# Design review: a minibinder for 4-carboxymuconolactone decarboxylase

The starting design is an 81-residue helical minibinder that sits against a bacterial 4-carboxymuconolactone decarboxylase, mainly through its second and third helices. All structures and outcomes here are model predictions, and none has been checked by experiment.

Starting design: GLEELREEIEELLEEMESAANSPDAALRLYAGLDRFSQMANAAGNKEAQDKLYEAAFKVFEGEYNAEDAFEVLRERKEALQ

Target: MSSEKYEKGLEIRRRVLGDDYVNRSIENANDFNQPLQELVTEYCWGHVWGREGLSMQERSMINLAMISALNRPHELKLHIRGALRNGLSQEQIREVLLQVGIYCGVPAAVDSFRIAREAFAEAEEGM

Backbone model:
């Protein structure tokens, strides 16, 4: 159940996505989704995000591009706020989304800019 | 295309009929819903994409159980006929 990789993953998840979101995710967990939540915390956060090969900021930039290109608006909003927490500027996030528009299609980028504006507004409100 | 998506939804529903209480049910339903959302995206069906993606997210967050996921999958299969 609780492993060293899981505990490290939880720490990284909180660092990137914020304590409020992670606390709500834990509060909402049940017998059905708990194994999926543990898998993601251990492998996504503990194993991959915890590797030294790329910085947290570099990982956020890559993640924004992939999530934007795959049309995952919930994850995109969450990770834009995480990118800000990791120290990316709004200007850097804009550059990532512009790159998405060139390589993945303008419609994907347009939708991603809408979501980014919402995320920026929420972050300024102290979210 | 959309015929392939409908067939794959049917296959997952059949597979999960007896496995809804398995310890990996959430993972399998999440992975299926997410993949089907991307198939709908590739086929240009935004309504199916949005509904399948939303269900995947709700499974991940704990809002949807297996029966909720089945209901979405059945609805999307019917909508694709």

On one side of the interface, binder Ala25, Ala26, Leu29, Val59 and Ala66 gather around target Phe32, while binder Leu27, Tyr30 and Phe60 cover a hydrophobic helix face made of target Leu36, Leu39 and Val40. The other side is more polar: binder Asp34, Gln38, Asn41, Tyr53, Glu54 and Phe57 meet the target stretch from Leu70 to Glu75.

All substitutions are in the binder, and each new design is made from and compared with the working design, meaning the best one so far.

## The target's polar stretch, Arg72 to Glu75

The first design, p.Asp34Asn, removes the charge from a helix 2 residue that forms a salt bridge with target Arg72. It is predicted to bind more tightly and becomes the working design. Asn34 hydrogen-bonds to the same arginine, while binder Tyr53 loses its bond to the backbone of target Glu75. A neutral amide may be cheaper to withdraw from water than a carboxylate, while still giving the arginine a partner.

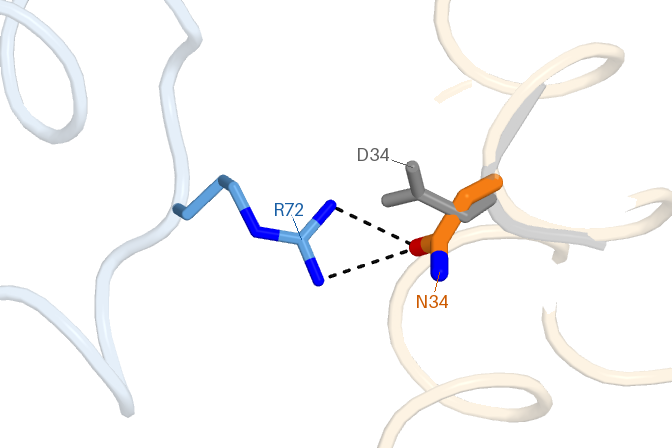
Close-up of p.Asp34Asn with target Arg72, showing the old side chain in gray, the new one in orange and the target in blue. In every panel, a dashed line is a polar contact in that particular model; a bond that most other predictions lack is treated as absent in the text.

In helix 3, p.Glu54His replaces a glutamate that lies against target His74 and hydrogen-bonds to it. This design is predicted to bind far more weakly, so Glu54 stays. No reliable bound arrangement emerges in which to inspect contacts. A shorter, mostly neutral imidazole is plausibly a poor stand-in for the carboxylate.

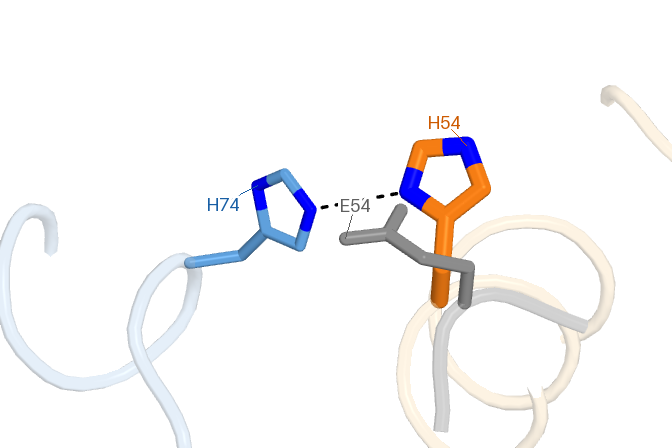
The p.Glu54His substitution beside target His74.

Binder Phe57 rests against target His74 and Glu75, and p.Phe57Asp trades its ring for a small acid. The prediction is that it binds more weakly. Asp57 only grazes target His74, and binder Tyr53 loses its hydrogen bonds. Elsewhere, binder Leu27 shifts from target Leu36 to Leu39, and binder Gln49 gains a bond to target Asn71. Lost packing and a negative charge near target Glu75 probably outweigh that gain.

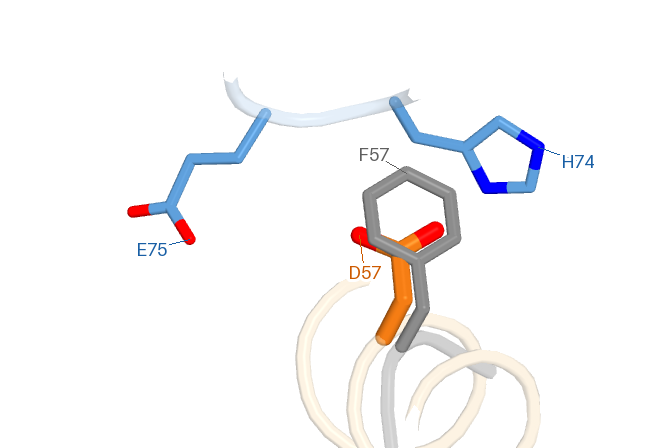
The p.Phe57Asp substitution with target His74 and Glu75.

The next design, p.Tyr53Gln, alters a tyrosine that lies along target Arg72, Pro73, His74 and Glu75, hydrogen-bonding to the His74 backbone and to Glu75. It is predicted to bind much more weakly, and its placement on the target is uncertain. Glutamine can form hydrogen bonds, but presumably cannot replace the broad surface of the ring.

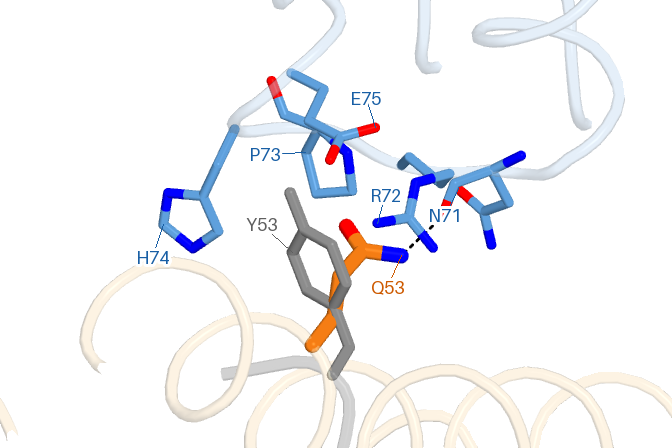
The p.Tyr53Gln substitution against target Asn71 through Glu75.

With p.Glu54Gln + p.Glu61Leu, two binder acids change together: Glu54 touches and hydrogen-bonds to target His74, and Glu61 does the same with target Tyr21. The pair is predicted to bind far more weakly and yields no dependable complex. Leucine's side chain cannot hydrogen-bond, and glutamine may be a poorer partner for the histidine, but their effects cannot be separated.

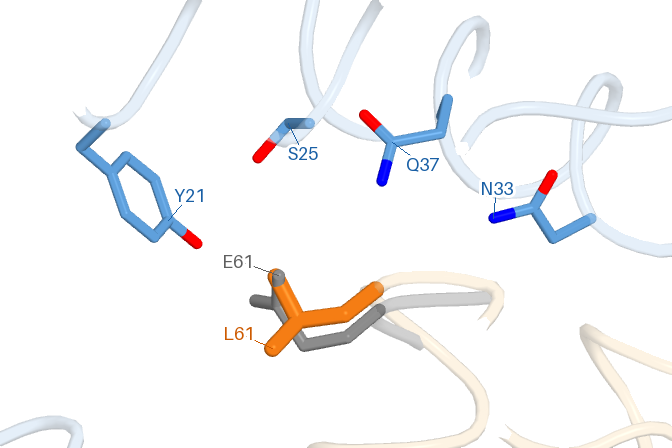
The p.Glu61Leu substitution with target Tyr21, Ser25, Asn33 and Gln37.

## Across target Leu36 and the Asn71–Arg72 loop

Binder Tyr30 leans on target Leu36, and p.Tyr30Trp enlarges its ring system. Predicted binding is about the same, so the working design keeps tyrosine. Trp30 meets the same leucine, and binder Tyr53 regains its bond to the target Glu75 backbone. There seems to be room for a larger aromatic group, with little to gain from it.

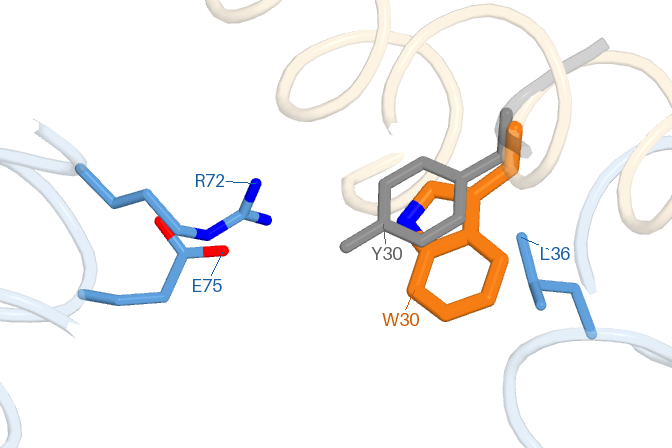
The p.Tyr30Trp substitution with target Leu36, Arg72 and Glu75.

The design p.Ala26Phe + p.Asn34Ser changes an alanine nestled against target Phe32 and Leu36, along with the asparagine bonded to target Arg72. It is predicted to bind much more weakly, with no trustworthy docked structure. The phenyl ring may not fit the alanine's space, and serine may fall short of the arginine; either or both could be responsible.

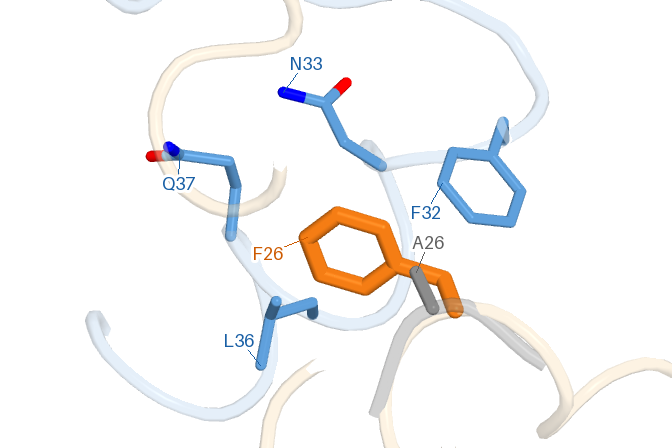
The p.Ala26Phe substitution, with the variant laid onto the earlier design's pose, near target Phe32, Asn33, Leu36 and Gln37.

In p.Tyr53Phe, only the hydroxyl is removed from the tyrosine that spans target Arg72 to Glu75 and bonds to His74 and Glu75. This design is predicted to bind far more weakly and cannot be placed with confidence. Taken with the glutamine result, that suggests the position needs both the ring and its hydrogen-bonding tip.

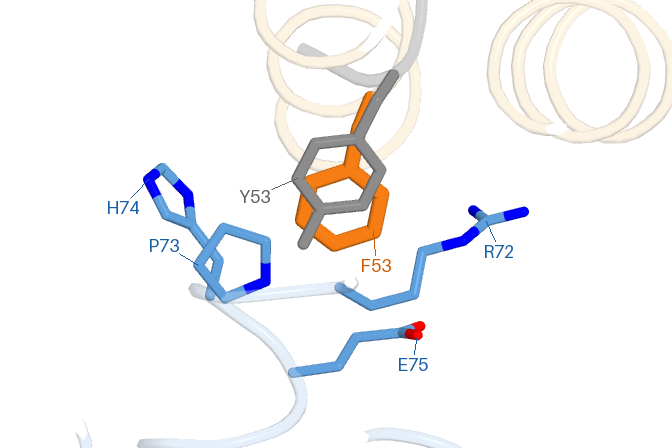
The p.Tyr53Phe substitution with target Arg72, Pro73, His74 and Glu75.

Binder Leu27 contacts target Leu36 in the working design, and p.Leu27Ile moves its branch point closer to the backbone. The result is predicted to bind more tightly, and Ile27 is carried forward. It reaches target Pro35 and Leu39 as well as Leu36. Since size and hydrophobicity hardly change, a better match of shape to this helix face is the likely reason.

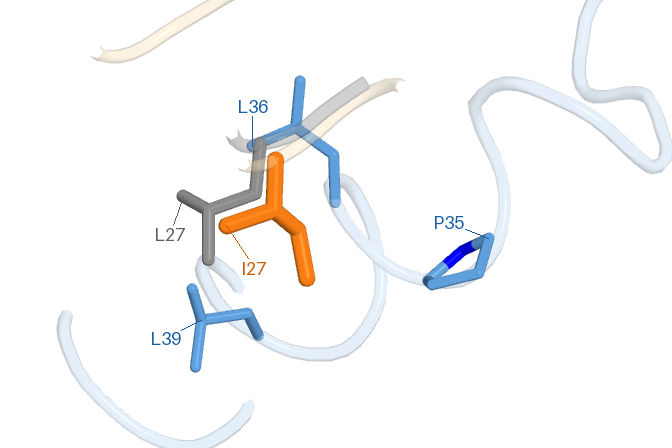
The p.Leu27Ile substitution with target Pro35, Leu36 and Leu39.

The design p.Gln49His + p.Asn65Met alters two residues at the margins: Gln49 in helix 3 just brushes target Asn71, and Asn65 in a loop scarcely reaches target Phe32. It is predicted to bind more tightly, and both substitutions join the working design. His49 lies against target Asn71 and hydrogen-bonds to its side chain and backbone, while Met65 settles on target Phe32. Each appears to suit its partner, polar with polar and nonpolar with aromatic, but this design does not show how the gain divides.

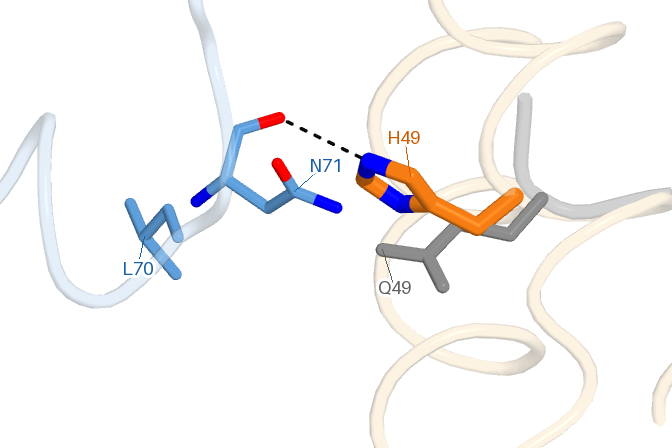
The p.Gln49His substitution with target Leu70 and Asn71.

## Target His74, Glu75 and the Phe32 patch

With p.Phe57Met, a flexible nonpolar chain replaces the ring that rests on target His74 and Glu75. The design is predicted to bind more weakly. Met57 keeps only the Glu75 contact. Binder Tyr53 exchanges its backbone partner from target His74 to Glu75, and binder Glu54 and Glu61 lose their hydrogen bonds to target His74 and Tyr21. As with aspartate, nearby bonds suffer, which suggests the ring helps hold this region in place.

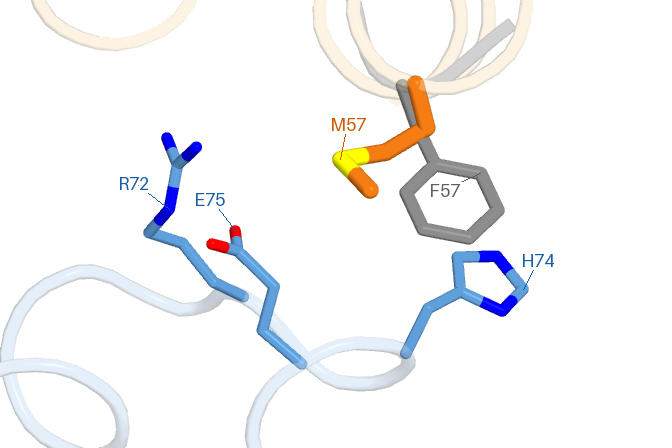
The p.Phe57Met substitution with target Arg72, His74 and Glu75.

Binder Leu29 flanks target Phe32, and p.Leu29Glu introduces an acid there. This design is also predicted to bind more weakly. Glu29 still touches the ring, so the contacts alone do not explain the result. Partly burying a charge beside a nonpolar surface is one possible cost.

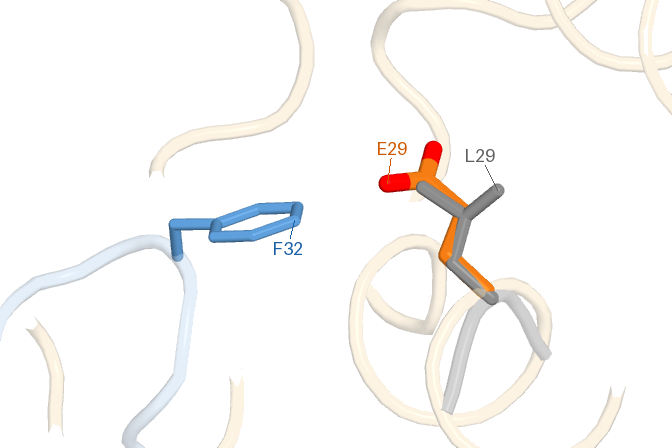
The p.Leu29Glu substitution beside target Phe32.

In p.Ala26His + p.Asn34Asp, the alanine against target Phe32 and Leu36 grows, and the partner of target Arg72 reverts to aspartate. The combination is predicted to bind far more weakly. His26 touches target Phe32, Pro35 and Leu36, the salt bridge returns, and the polar side gains contacts, including a bond from binder Asn41 to target Asn71. However, binder Ala25 leaves target Phe32, and binder Ile27 leaves target Pro35 and Leu36. Histidine may be pushing its neighbors away, although the reversal at position 34 probably contributes too.

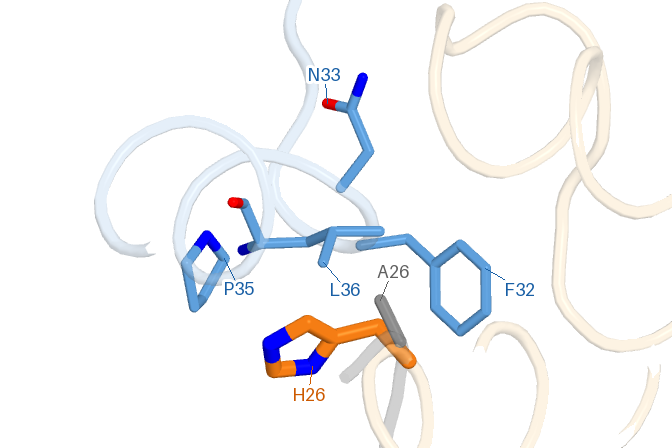
The p.Ala26His substitution with target Phe32, Asn33, Pro35 and Leu36.

The substitution p.Met65Val shortens the loop residue that lies on target Phe32. With valine, the design is predicted to bind more weakly. Val65 has no consistent target contact, and packing is lost between binder Ala25, Phe57 and Glu61 and target Phe32, Glu75 and Tyr21, respectively, though binder Tyr30 gains a hydrogen bond to target Arg72. Nonpolar character alone seems insufficient without methionine's reach.

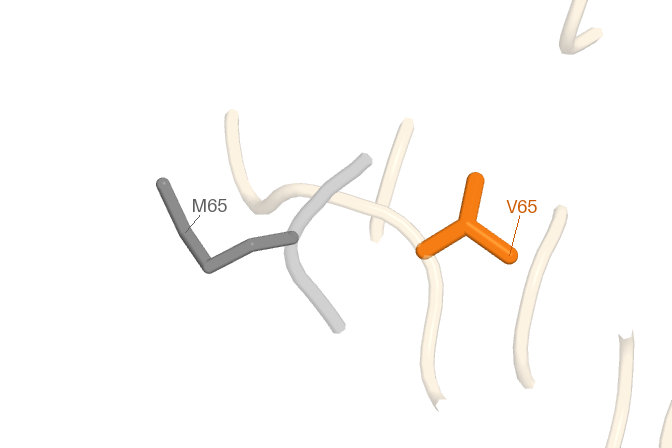
The p.Met65Val substitution, with the previous binder laid onto the new pose.

## The target surface from Phe32 to Val40

Binder Pro23, in a loop, only skims target Pro35, and p.Pro23Trp puts a large aromatic group there. The design is predicted to bind about as tightly as before and is not adopted. Trp23 rests against target Pro35, and binder Glu54 gains packing with target His74. The added contact may be too exposed to matter, or be offset by the loss of proline's rigidity.

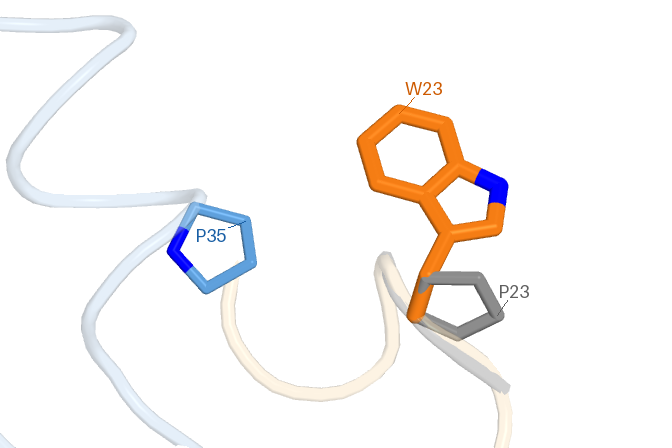
The p.Pro23Trp substitution beside target Pro35.

The design p.Phe60Tyr adds a hydroxyl to a residue that covers target Leu36, Gln37 and Val40 and bonds through its backbone to target Asn33 and Gln37. Predicted binding is essentially unchanged, and Phe60 stays. Tyr60 preserves those contacts and adds a hydrogen bond to target Arg13, which perhaps only repays the cost of taking both groups out of water.

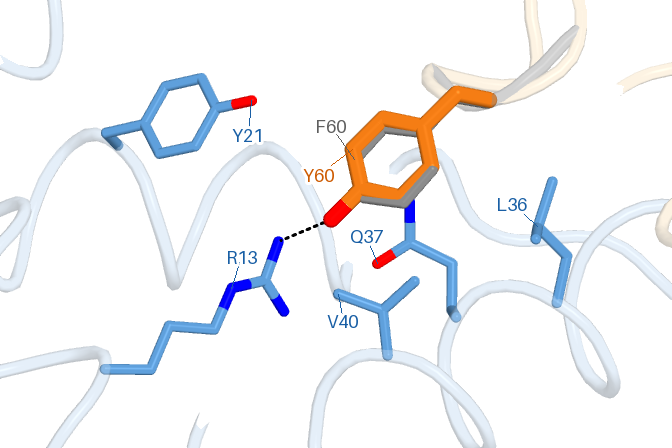
The p.Phe60Tyr substitution with target Arg13, Tyr21, Leu36, Gln37 and Val40.

Binder Val59 presses on target Phe32 from helix 3, and p.Val59Ala trims it to a methyl group. The trimmed design is predicted to bind more weakly. Ala59 makes only glancing contact with target Phe32 and Asn33, probably leaving a gap beside the ring that a new bond from binder Tyr30 to target Arg72 does not make up for.

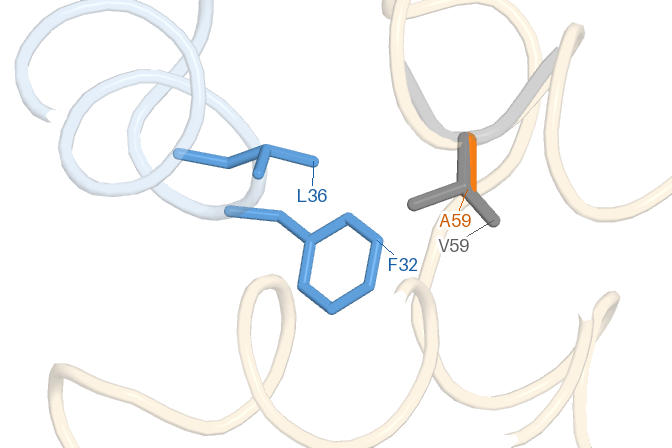
The p.Val59Ala substitution with target Phe32 and Leu36.

With p.Tyr30Leu, an aliphatic side chain replaces the ring that leans on target Leu36. This design is predicted to bind much more weakly. Leu30 still meets that leucine, so the contacts leave the size of the loss unexplained. Because tryptophan is tolerated, a broad aromatic group may be needed to fill this space.

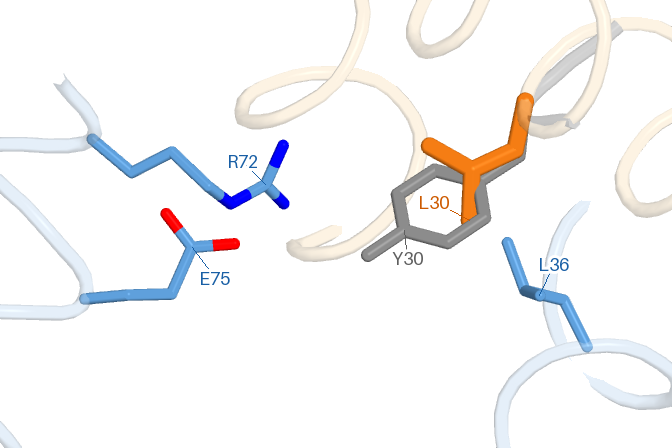
The p.Tyr30Leu substitution with target Leu36, Arg72 and Glu75.

## The whole interface

The best design overall is p.Leu27Ile + p.Asp34Asn + p.Gln49His + p.Asn65Met. It is predicted to bind far more tightly than the starting design, and its interface is modelled with confidence.

Final design: GLEELREEIEELLEEMESAANSPDAAIRLYAGLNRFSQMANAAGNKEAHDKLYEAAFKVFEGEYMAEDAFEVLRERKEALQ

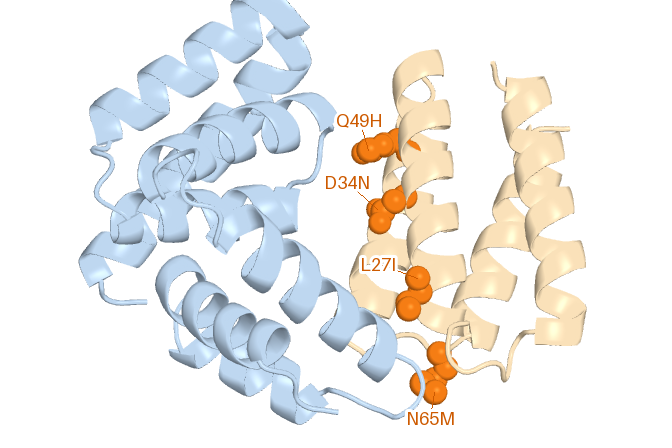
The final complex, with the target in pale blue, the binder in pale orange and the side chains that differ from the start as orange spheres.

Around target Phe32 and Leu36, the predictions favor a closely fitted nonpolar surface on the binder: isoleucine at 27, leucine at 29, valine at 59 and a long methionine at 65. Binder position 30 accepts tyrosine or tryptophan, and position 60 phenylalanine or tyrosine. Alanine is the safer choice at 26, although larger residues appear there only alongside a second substitution.

Along the target's polar stretch, the predictions favor binder Tyr53 with both ring and hydroxyl, supported by Phe57 and by Glu54 facing target His74. They prefer a neutral asparagine at binder position 34 for target Arg72. Binder His49 for target Asn71 and Glu61 for target Tyr21 are worth keeping, though neither is varied alone.

The binder changes to avoid are an acid at 29 or 57, shorter side chains at 59 or 65, histidine at 54, and loss of the ring at 30, 53 or 57. An extra contact, as at 23 or 60, does not by itself improve predicted binding.